User: The target is a gene transfer agent family protein from Hyphomicrobiales: MANKNRGEVSFEASGKMWTMKVGTSAMCEIEAATGKSIAEVGQALGDQKTATITLLRAVFWGALQDQHEGTTLKEAGSLMDEVGVQRVGELIGEAFQLAFPQKTAGASDPRKATAA

The starting design is a nanobody: EVQLLESGGGEVQPGGSLRLSCAASGFTIGDYAMSWYRQAPGKQREWVSTIFSVLITQYAESVKGRFTISRDNAKNTLYLQMSSLRAEDTAVYYCAKLKGFSLFGPDDEERVDYWGQGTLVTVKP

Here is the predicted structure of the unmutated complex.
């Protein structure tokens, strides 16, 4: 049973392995911290007009709570400083991808790439 | 009249690098989620990467750590920086504009709105 099958994403910081998971508990923590439903959070993070650093930190923090209970928002901010905001965005993107797998309905792809 | 024009494909040796570009017209690239897809001959199209905001990106497992998606809003252009290329990366690469914004991919999101024409990447033995 791999960590990915349980929706877990790991990274190293400060000589320690950290594990993120966007499960029900994380979603509840994110909703409480942001005052937004989880659907609203996903929309806000996907829109450059509303994707604030405050929102990013809250989501990152919430995803740490499953295995790192007691990590504060301030400590999550310090981790973001260490690993970089771009890297945090990649980690969050992966964690949500694992929690909400893309629904593949079939081919809406170009049928042949060689058509002019 | 949305247009997506890919460029930067070509032949490259294993372990090499390429940067693909996708020039967008008819819309503002920063207002939408944008993706790269690829299709090898005789295979189903597969998702490669999505950028939702400047801070949040997602990657297929097969390309993670080797490919980087980015965009330049001033040039209205999407990029895919590919490195450590392998034979299995040989494919036509397509730029795609998505219909809306969401990290979750619910049924009301995640559908491709427009496709580019594609650019061929060939990784030689």
């Amino acid at each position: 049973m791999a960590n990915k099958n349980r929706g877990e994403v790991s990274f190293e910081a400060s000589g320690k392995m950290w594990t993120m998971k966007v499960g029900t508990s994380a979603m509840c923590e994110i909703e409480a911290a942001t005052g937004k439903s989880i659907a609203e959070v996903g929309q806000a993070l996907g829109d450059q007009k509303t994707a604030t650093i405050t929102l990013l930190r809250a989501v990152f923090w919430g995803a740490l709570q499953d295995q790192h209970e007691g990590t504060t928002l301030k400590e999550a901010g310090s981790l973001m400083d260490e690993v970089g905001v771009q890297r945090v965005g990649e980690l969050i993107g992966e964690a949500f991808q694992l929690a909400f797998p893309q629904k593949t309905a079939g081919a809406s792809d170009p049928r042949k790439a060689t058509a002019a | 009249e949305v247009q997506l024009l890919e460029s930067g494909g070509g032949e490259v040796q294993p372990g090499g690098s390429l940067r693909l570009s996708c020039a967008a017209s008819g819309f503002t690239i920063g207002d939408y989620a944008m993706s790269w897809y690829r299709q090898a001959p005789g295979k189903q199209r597969e998702w490669v990467s999505t950028i939702f905001s400047v801070l949040i990106t997602q990657y297929a497992e097969s390309v993670k750590g080797r490919f980087t998606i980015s965009r330049d809003n001033a040039k209205n252009t999407l990029y895919l920086q590919m490195s450590s290329l392998r034979a299995e990366d040989t494919a036509v690469y397509y730029c795609a504009k998505l219909k809306g914004f969401s990290l979750f991919g619910p049924d009301d999101e995640e559908r491709v709105d427009y496709w580019g024409q594609g650019t061929l990447v060939t990784v030689k033995p």

How does it sit?

Model: Numbering runs sequentially along each chain, without an antibody scheme. In the binder's CDR3, Phe101, Leu103 and Phe104 cover a largely helical target surface including Ile38, Gly42, Leu45, Gly46 and Phe96. In CDR2, Ile56 meets target Leu45, Leu56 and Gly89, while Gln58 hydrogen-bonds to the backbone of target Gly93. Framework Trp47 rests on target Gln97, and framework Glu61 and Lys64 form salt bridges with target Lys4 and Glu94. All structures and effects on binding here are computed rather than measured.

User: If F52R is made, is the candidate a stronger or weaker binder?

Model: Much weaker, by prediction. Binder Phe52 in CDR2 only grazes target Gly46, yet with arginine no reliable binding arrangement emerges. A charge may be poorly tolerated there, though so slight a contact explains little.

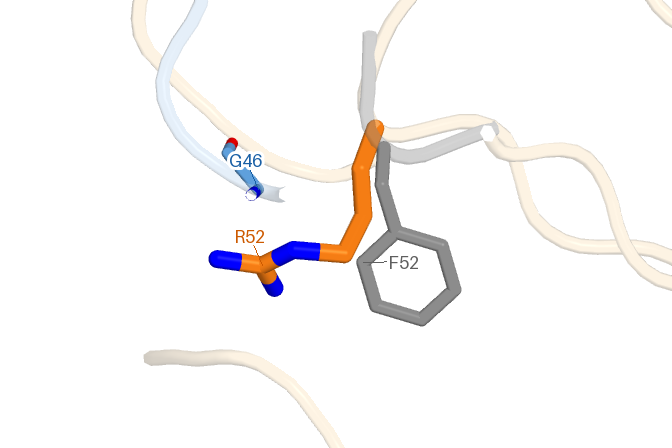
F52R near target Gly46, overlaid on the earlier pose, with the old side chain gray, the new one orange and target residues blue. Dashes in these pictures mark polar contacts in a single prediction; the text counts only contacts that most of the models share.

User: In short, what is the expected effect of F104L?

Model: It is expected to enhance binding, making this the incumbent, the design that further substitutions build on. Leucine keeps the ring's contacts with target Ile38, Ala39, Phe96 and Phe100 but leaves Gly42, which now forms a backbone hydrogen bond with binder Leu103. The smaller side chain may let the loop settle closer.

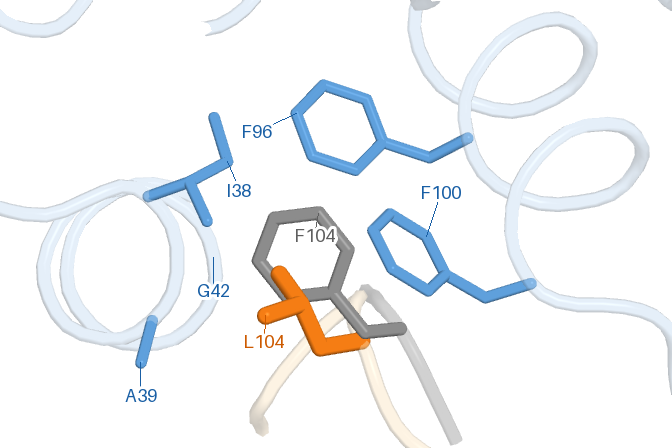
F104L among target Ile38, Ala39, Gly42, Phe96 and Phe100.

User: How does D108R look for binding?

Model: Unremarkable, with predicted binding about unchanged, so the incumbent stays. This CDR3 position trades contact with target Lys103 for Gln97 and Gln102, including a backbone hydrogen bond to the latter, without evident benefit.

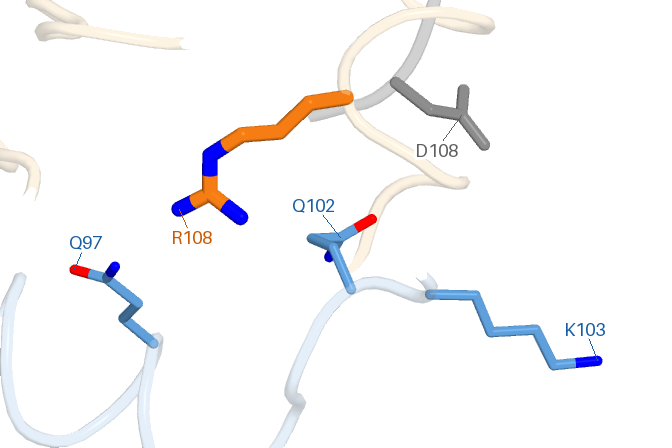
D108R beside target Gln97, Gln102 and Lys103.

User: Consider Y59D+S102A. Does it raise, lower or preserve binding?

Model: It sharply lowers predicted binding. Binder Tyr59 makes a backbone hydrogen bond to target Gln97, and binder Ser102 touches target Gln43. The candidate cannot be placed with confidence, and neither substitution can be blamed separately.

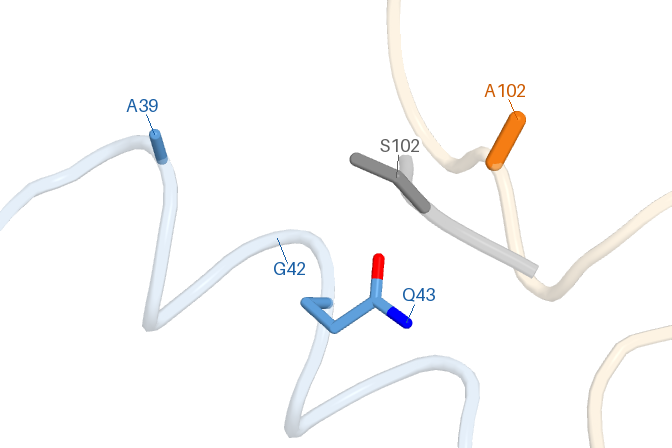
S102A overlaid on the earlier pose, near target Ala39, Gly42 and Gln43.

User: What is the expected outcome of L103N?

Model: Greatly diminished binding is expected. Binder Leu103 lies against target Gly42, Leu45 and Phe96, and with asparagine the placement becomes uncertain. A polar amide probably suits this greasy patch poorly, despite its similar size.

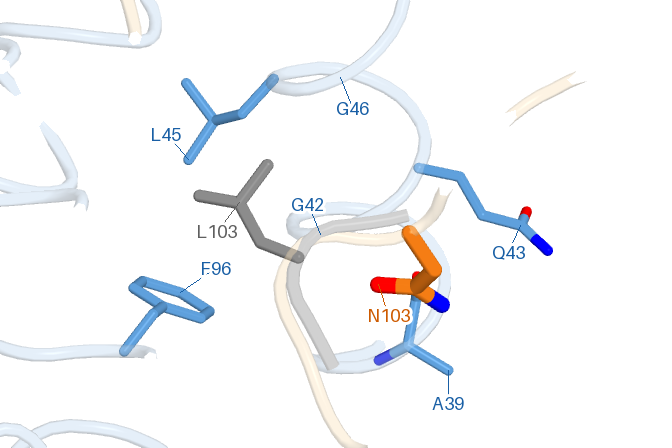
L103N near target Gly42, Leu45, Gly46 and Phe96.

User: Would L55F+D107N+D108R give a stronger or weaker binder?

Model: Stronger, as modelled, and all three carry forward. Binder Leu55 touches target Val85, whereas phenylalanine also reaches Ile53 and Leu56, plausibly covering that hydrophobic patch better. Binder Asn107 gains a backbone hydrogen bond to target Gln102, while binder Arg108 only brushes that loop. D108R alone is neutral, which points toward the other two, but their shares are unknown.

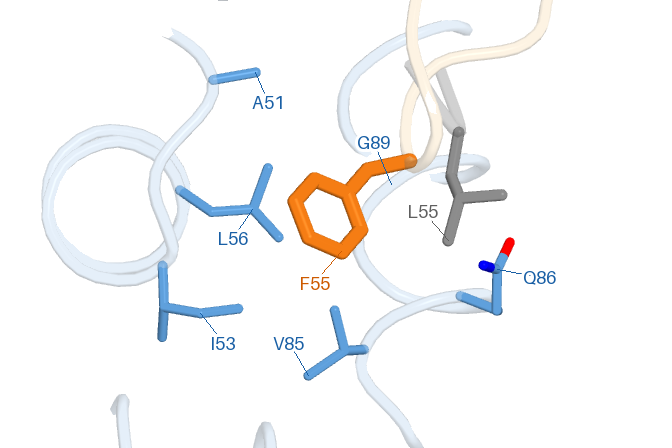
L55F beside target Ala51, Ile53, Leu56 and Val85.

User: Briefly, what effect is expected from S53N?

Model: It is expected to enhance binding, giving a new incumbent. Serine at this CDR2 position hydrogen-bonds to the backbone of target Leu45. Asparagine bonds to the backbones of both Leu45 and Gly46 and touches target Gln48, so the longer amide seems to satisfy more exposed backbone.

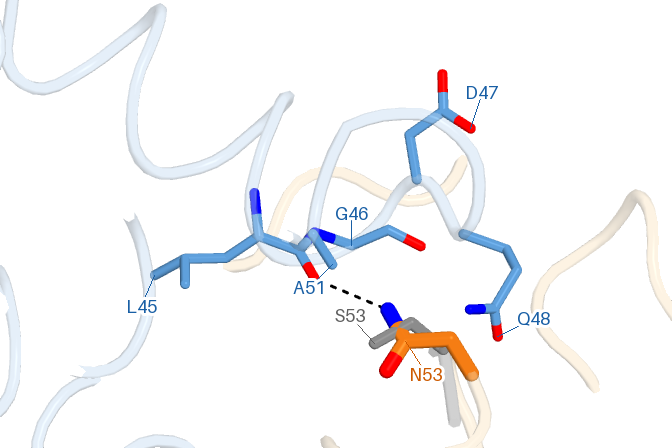
S53N beside target Leu45, Gly46 and Gln48.

User: How does Y59R+G105A look?

Model: Promising: predicted binding improves, and both are kept. Binder Arg59 retains the backbone hydrogen bond to target Gln97, which binder Gln58 now touches too. Binder Ala105 skims target Gln102, where glycine has no lasting contact. These small differences do not clearly explain the gain.

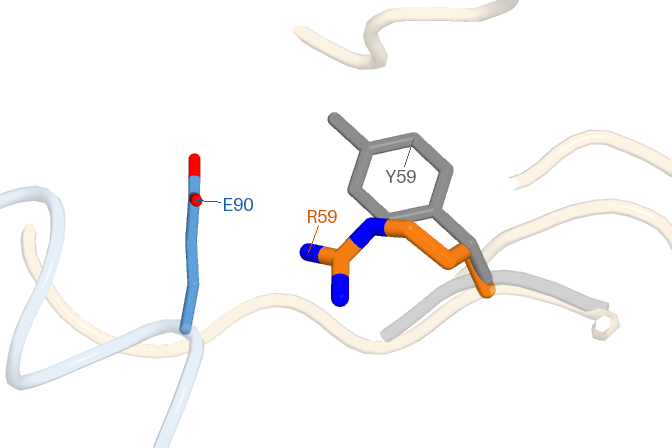
Y59R near target Glu90.

User: Consider F52V+F101L+A105P. Does it raise, lower or preserve binding?

Model: It lowers computed binding greatly. Binder Val52 still meets target Gly46, and binder Pro105 reaches target Phe100. However, binder Phe101 covers target Gln43, Gly46 and Asp47, while leucine only grazes the first two, and binder Asn53 loses its bond to Gly46. Flat rings may suit this glycine-bearing surface, though no substitution is isolated.

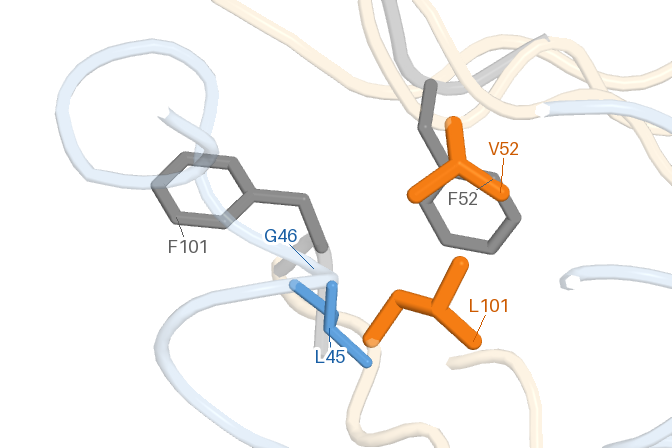
F101L and F52V near target Leu45 and Gly46, with the earlier binder overlaid on the new pose.

User: What is the expected outcome of L103F?

Model: Much diminished binding is predicted. The ring keeps leucine's neighbours and adds target Ile92, but the backbone hydrogen bond with target Gly42 disappears, and binder Ile56 loses its own contact with Ile92. Taken with asparagine's result, this suggests the site needs both leucine's greasiness and its size.

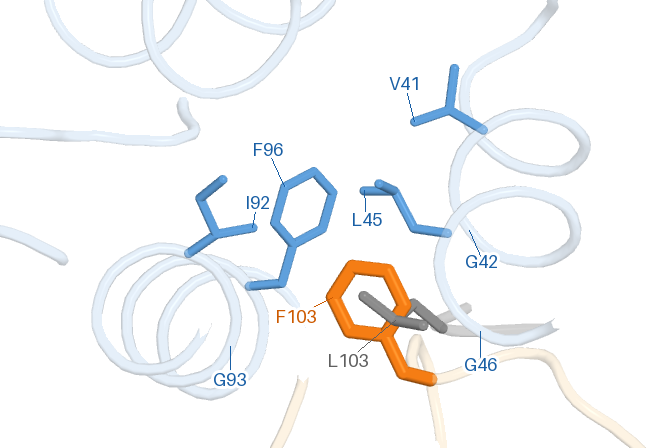
L103F among target Gly42, Leu45, Ile92 and Phe96.

User: With Q58T+L104F, is the binder stronger or weaker?

Model: Weaker, by prediction. The shorter binder Thr58 still touches target Gly93 but loses the hydrogen bond to it and the contact with Gln97. Binder Phe104 again meets target Gly42. Either lost reach or added bulk could be responsible.

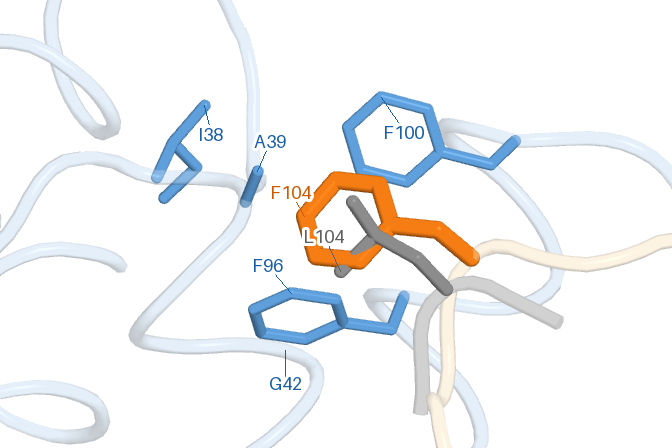
L104F among target Ile38, Ala39, Gly42, Phe96 and Phe100.

User: What should N53L+Q58V+N107Q do?

Model: It is expected to diminish binding severely. The incumbent's three residues hydrogen-bond with target Leu45, Gly46, Gly93 and Gln102, and the candidate finds no dependable fit. Leucine and valine side chains cannot form such bonds, which may contribute.

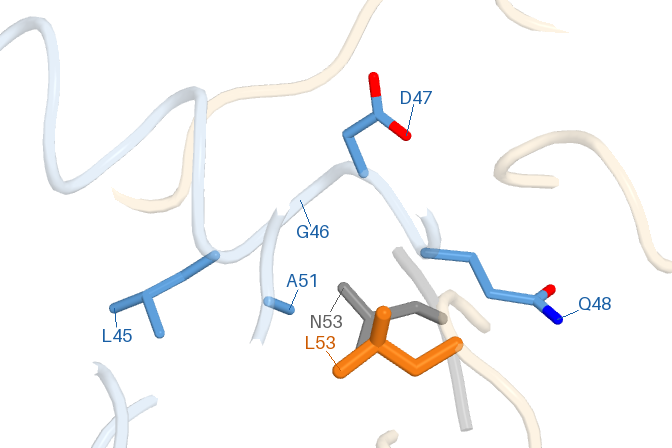
N53L near target Leu45, Gly46 and Gln48.

User: How does F101Y+N107Y look?

Model: Poor; modelled binding deteriorates sharply. Binder Tyr101 keeps target Gly46 and Asp47 but loses Gln43, and binder Tyr107 touches target Gln102 without the backbone hydrogen bond. The extra bulk may unseat CDR3, though the two effects cannot be separated.

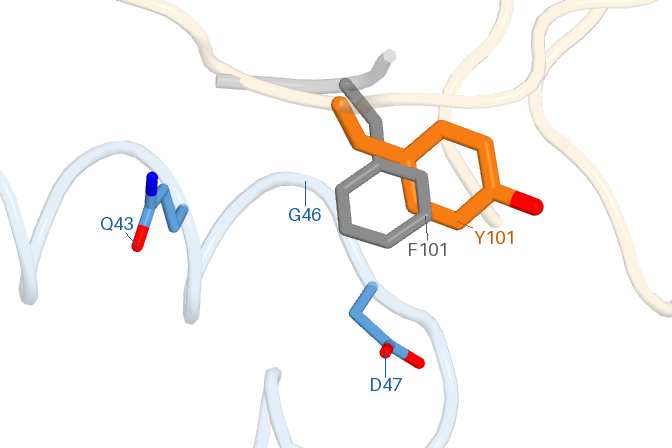
F101Y beside target Gln43, Gly46 and Asp47.

User: Does L104A raise, lower or preserve binding?

Model: It lowers predicted binding. Alanine keeps only target Phe100, giving up Ile38, Ala39 and Phe96. New backbone hydrogen bonds from binder Ser102 and Ala105 apparently do not compensate, and binder Asn107 loses its own. Leucine seems to fit between too small and too large.

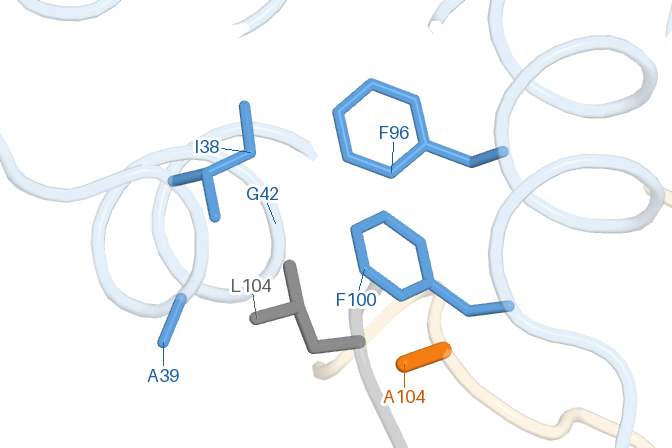
L104A among target Ile38, Ala39, Phe96 and Phe100.

User: What is the expected outcome of N53L alone?

Model: Greatly diminished binding is expected. Leucine touches target Gly46, Asp47, Gln48 and Ala51, but both hydrogen bonds to the target backbone vanish and the binder shifts. Nonpolar contact appears a poor replacement for those bonds.

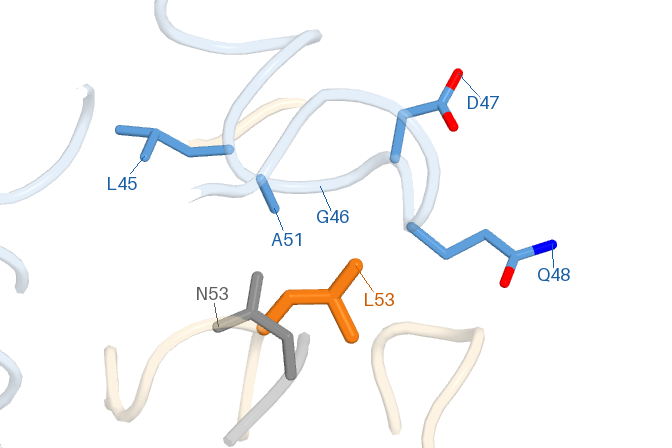
N53L beside target Gly46, Asp47, Gln48 and Ala51.

User: Would F55Q+S102L make a stronger or weaker binder?

Model: Far weaker, as computed. Binder Phe55 covers target Ala51, Ile53, Leu56 and Val85, while binder Ser102 just skirts target Gly42 and Gln43. No trustworthy placement results from the pair. Glutamine may mismatch the hydrophobic patch, or leucine may crowd the helix.

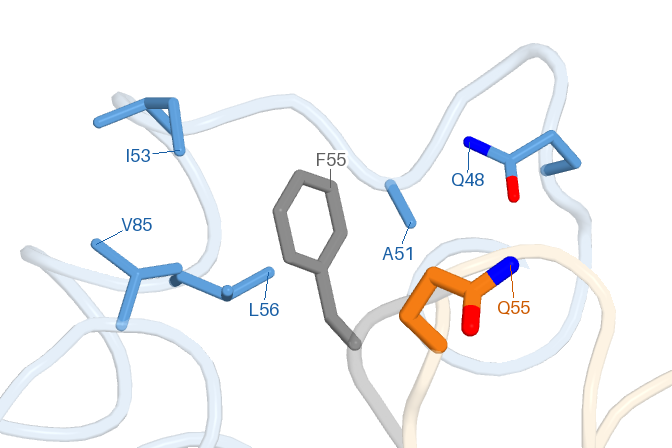
F55Q overlaid on the earlier pose, near target Ala51, Ile53, Leu56 and Val85.

User: In short, what is expected of F52R+L104F?

Model: It is expected to diminish binding greatly. Binder Arg52 hardly reaches target Gly46, on which the incumbent's ring rests, and binder Phe104 adds contact with target Gly42. Both residues fare worse in earlier single comparisons, so both may contribute.

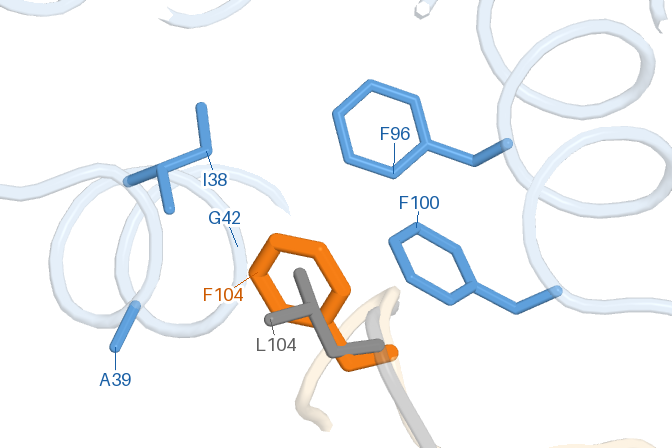
L104F beside target Ile38, Ala39, Gly42, Phe96 and Phe100.

User: How does F55L+F101M+L104F look?

Model: Poor, with a large fall in predicted binding. Binder Leu55 keeps target Val85 and gains Gln86 but loses Ala51, Ile53 and Leu56. Binder Met101 loses target Gln43, while binder Phe104 keeps leucine's partners. Reduced coverage is a plausible cause, though no single substitution can be blamed.

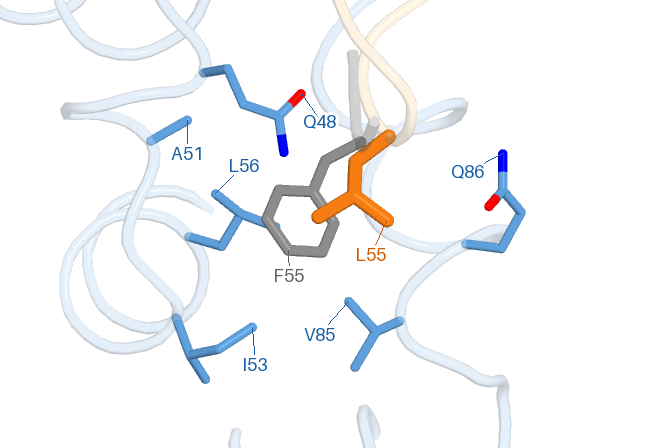
F55L near target Ala51, Ile53, Leu56, Val85 and Gln86.

User: Which design is best overall?

Model: The incumbent carrying S53N+L55F+Y59R+F104L+G105A+D107N+D108R. It is predicted to bind far better than the start, with a confidently modelled interface: EVQLLESGGGEVQPGGSLRLSCAASGFTIGDYAMSWYRQAPGKQREWVSTIFNVFITQRAESVKGRFTISRDNAKNTLYLQMSSLRAEDTAVYYCAKLKGFSLLAPNREERVDYWGQGTLVTVKP

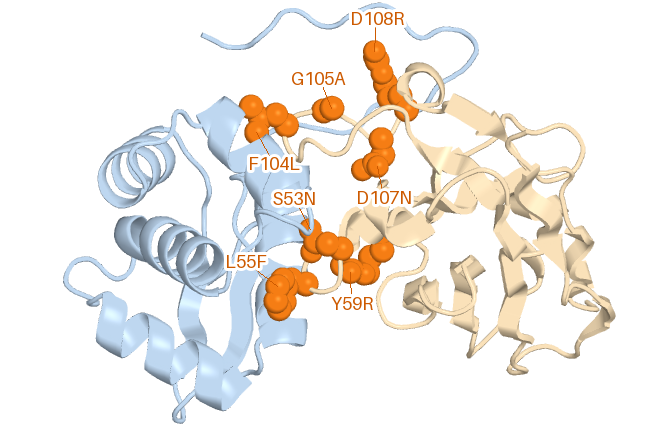
The final complex, with the target pale blue, the binder pale orange and side chains that differ from the start as orange spheres.

User: What does this target want from a binder?

Model: In CDR3, the predictions favor leucines at 103 and 104 against the hydrophobic surface around target Phe96, and phenylalanine at 101 over target Gly46. In CDR2, they favor phenylalanine at 52 and asparagine at 53, whose amide bonds to the target backbone. Binder Phe55 on the patch around target Val85, and hydrogen-bonding binder Gln58 and Asn107, also look favorable, though evidence for these and Phe101 comes only from combined substitutions. The framework salt bridges persist but are untested.

The predictions disfavor arginine at binder position 52, leucine at 53, a polar amide or bulky ring at 103, and either alanine or phenylalanine at 104.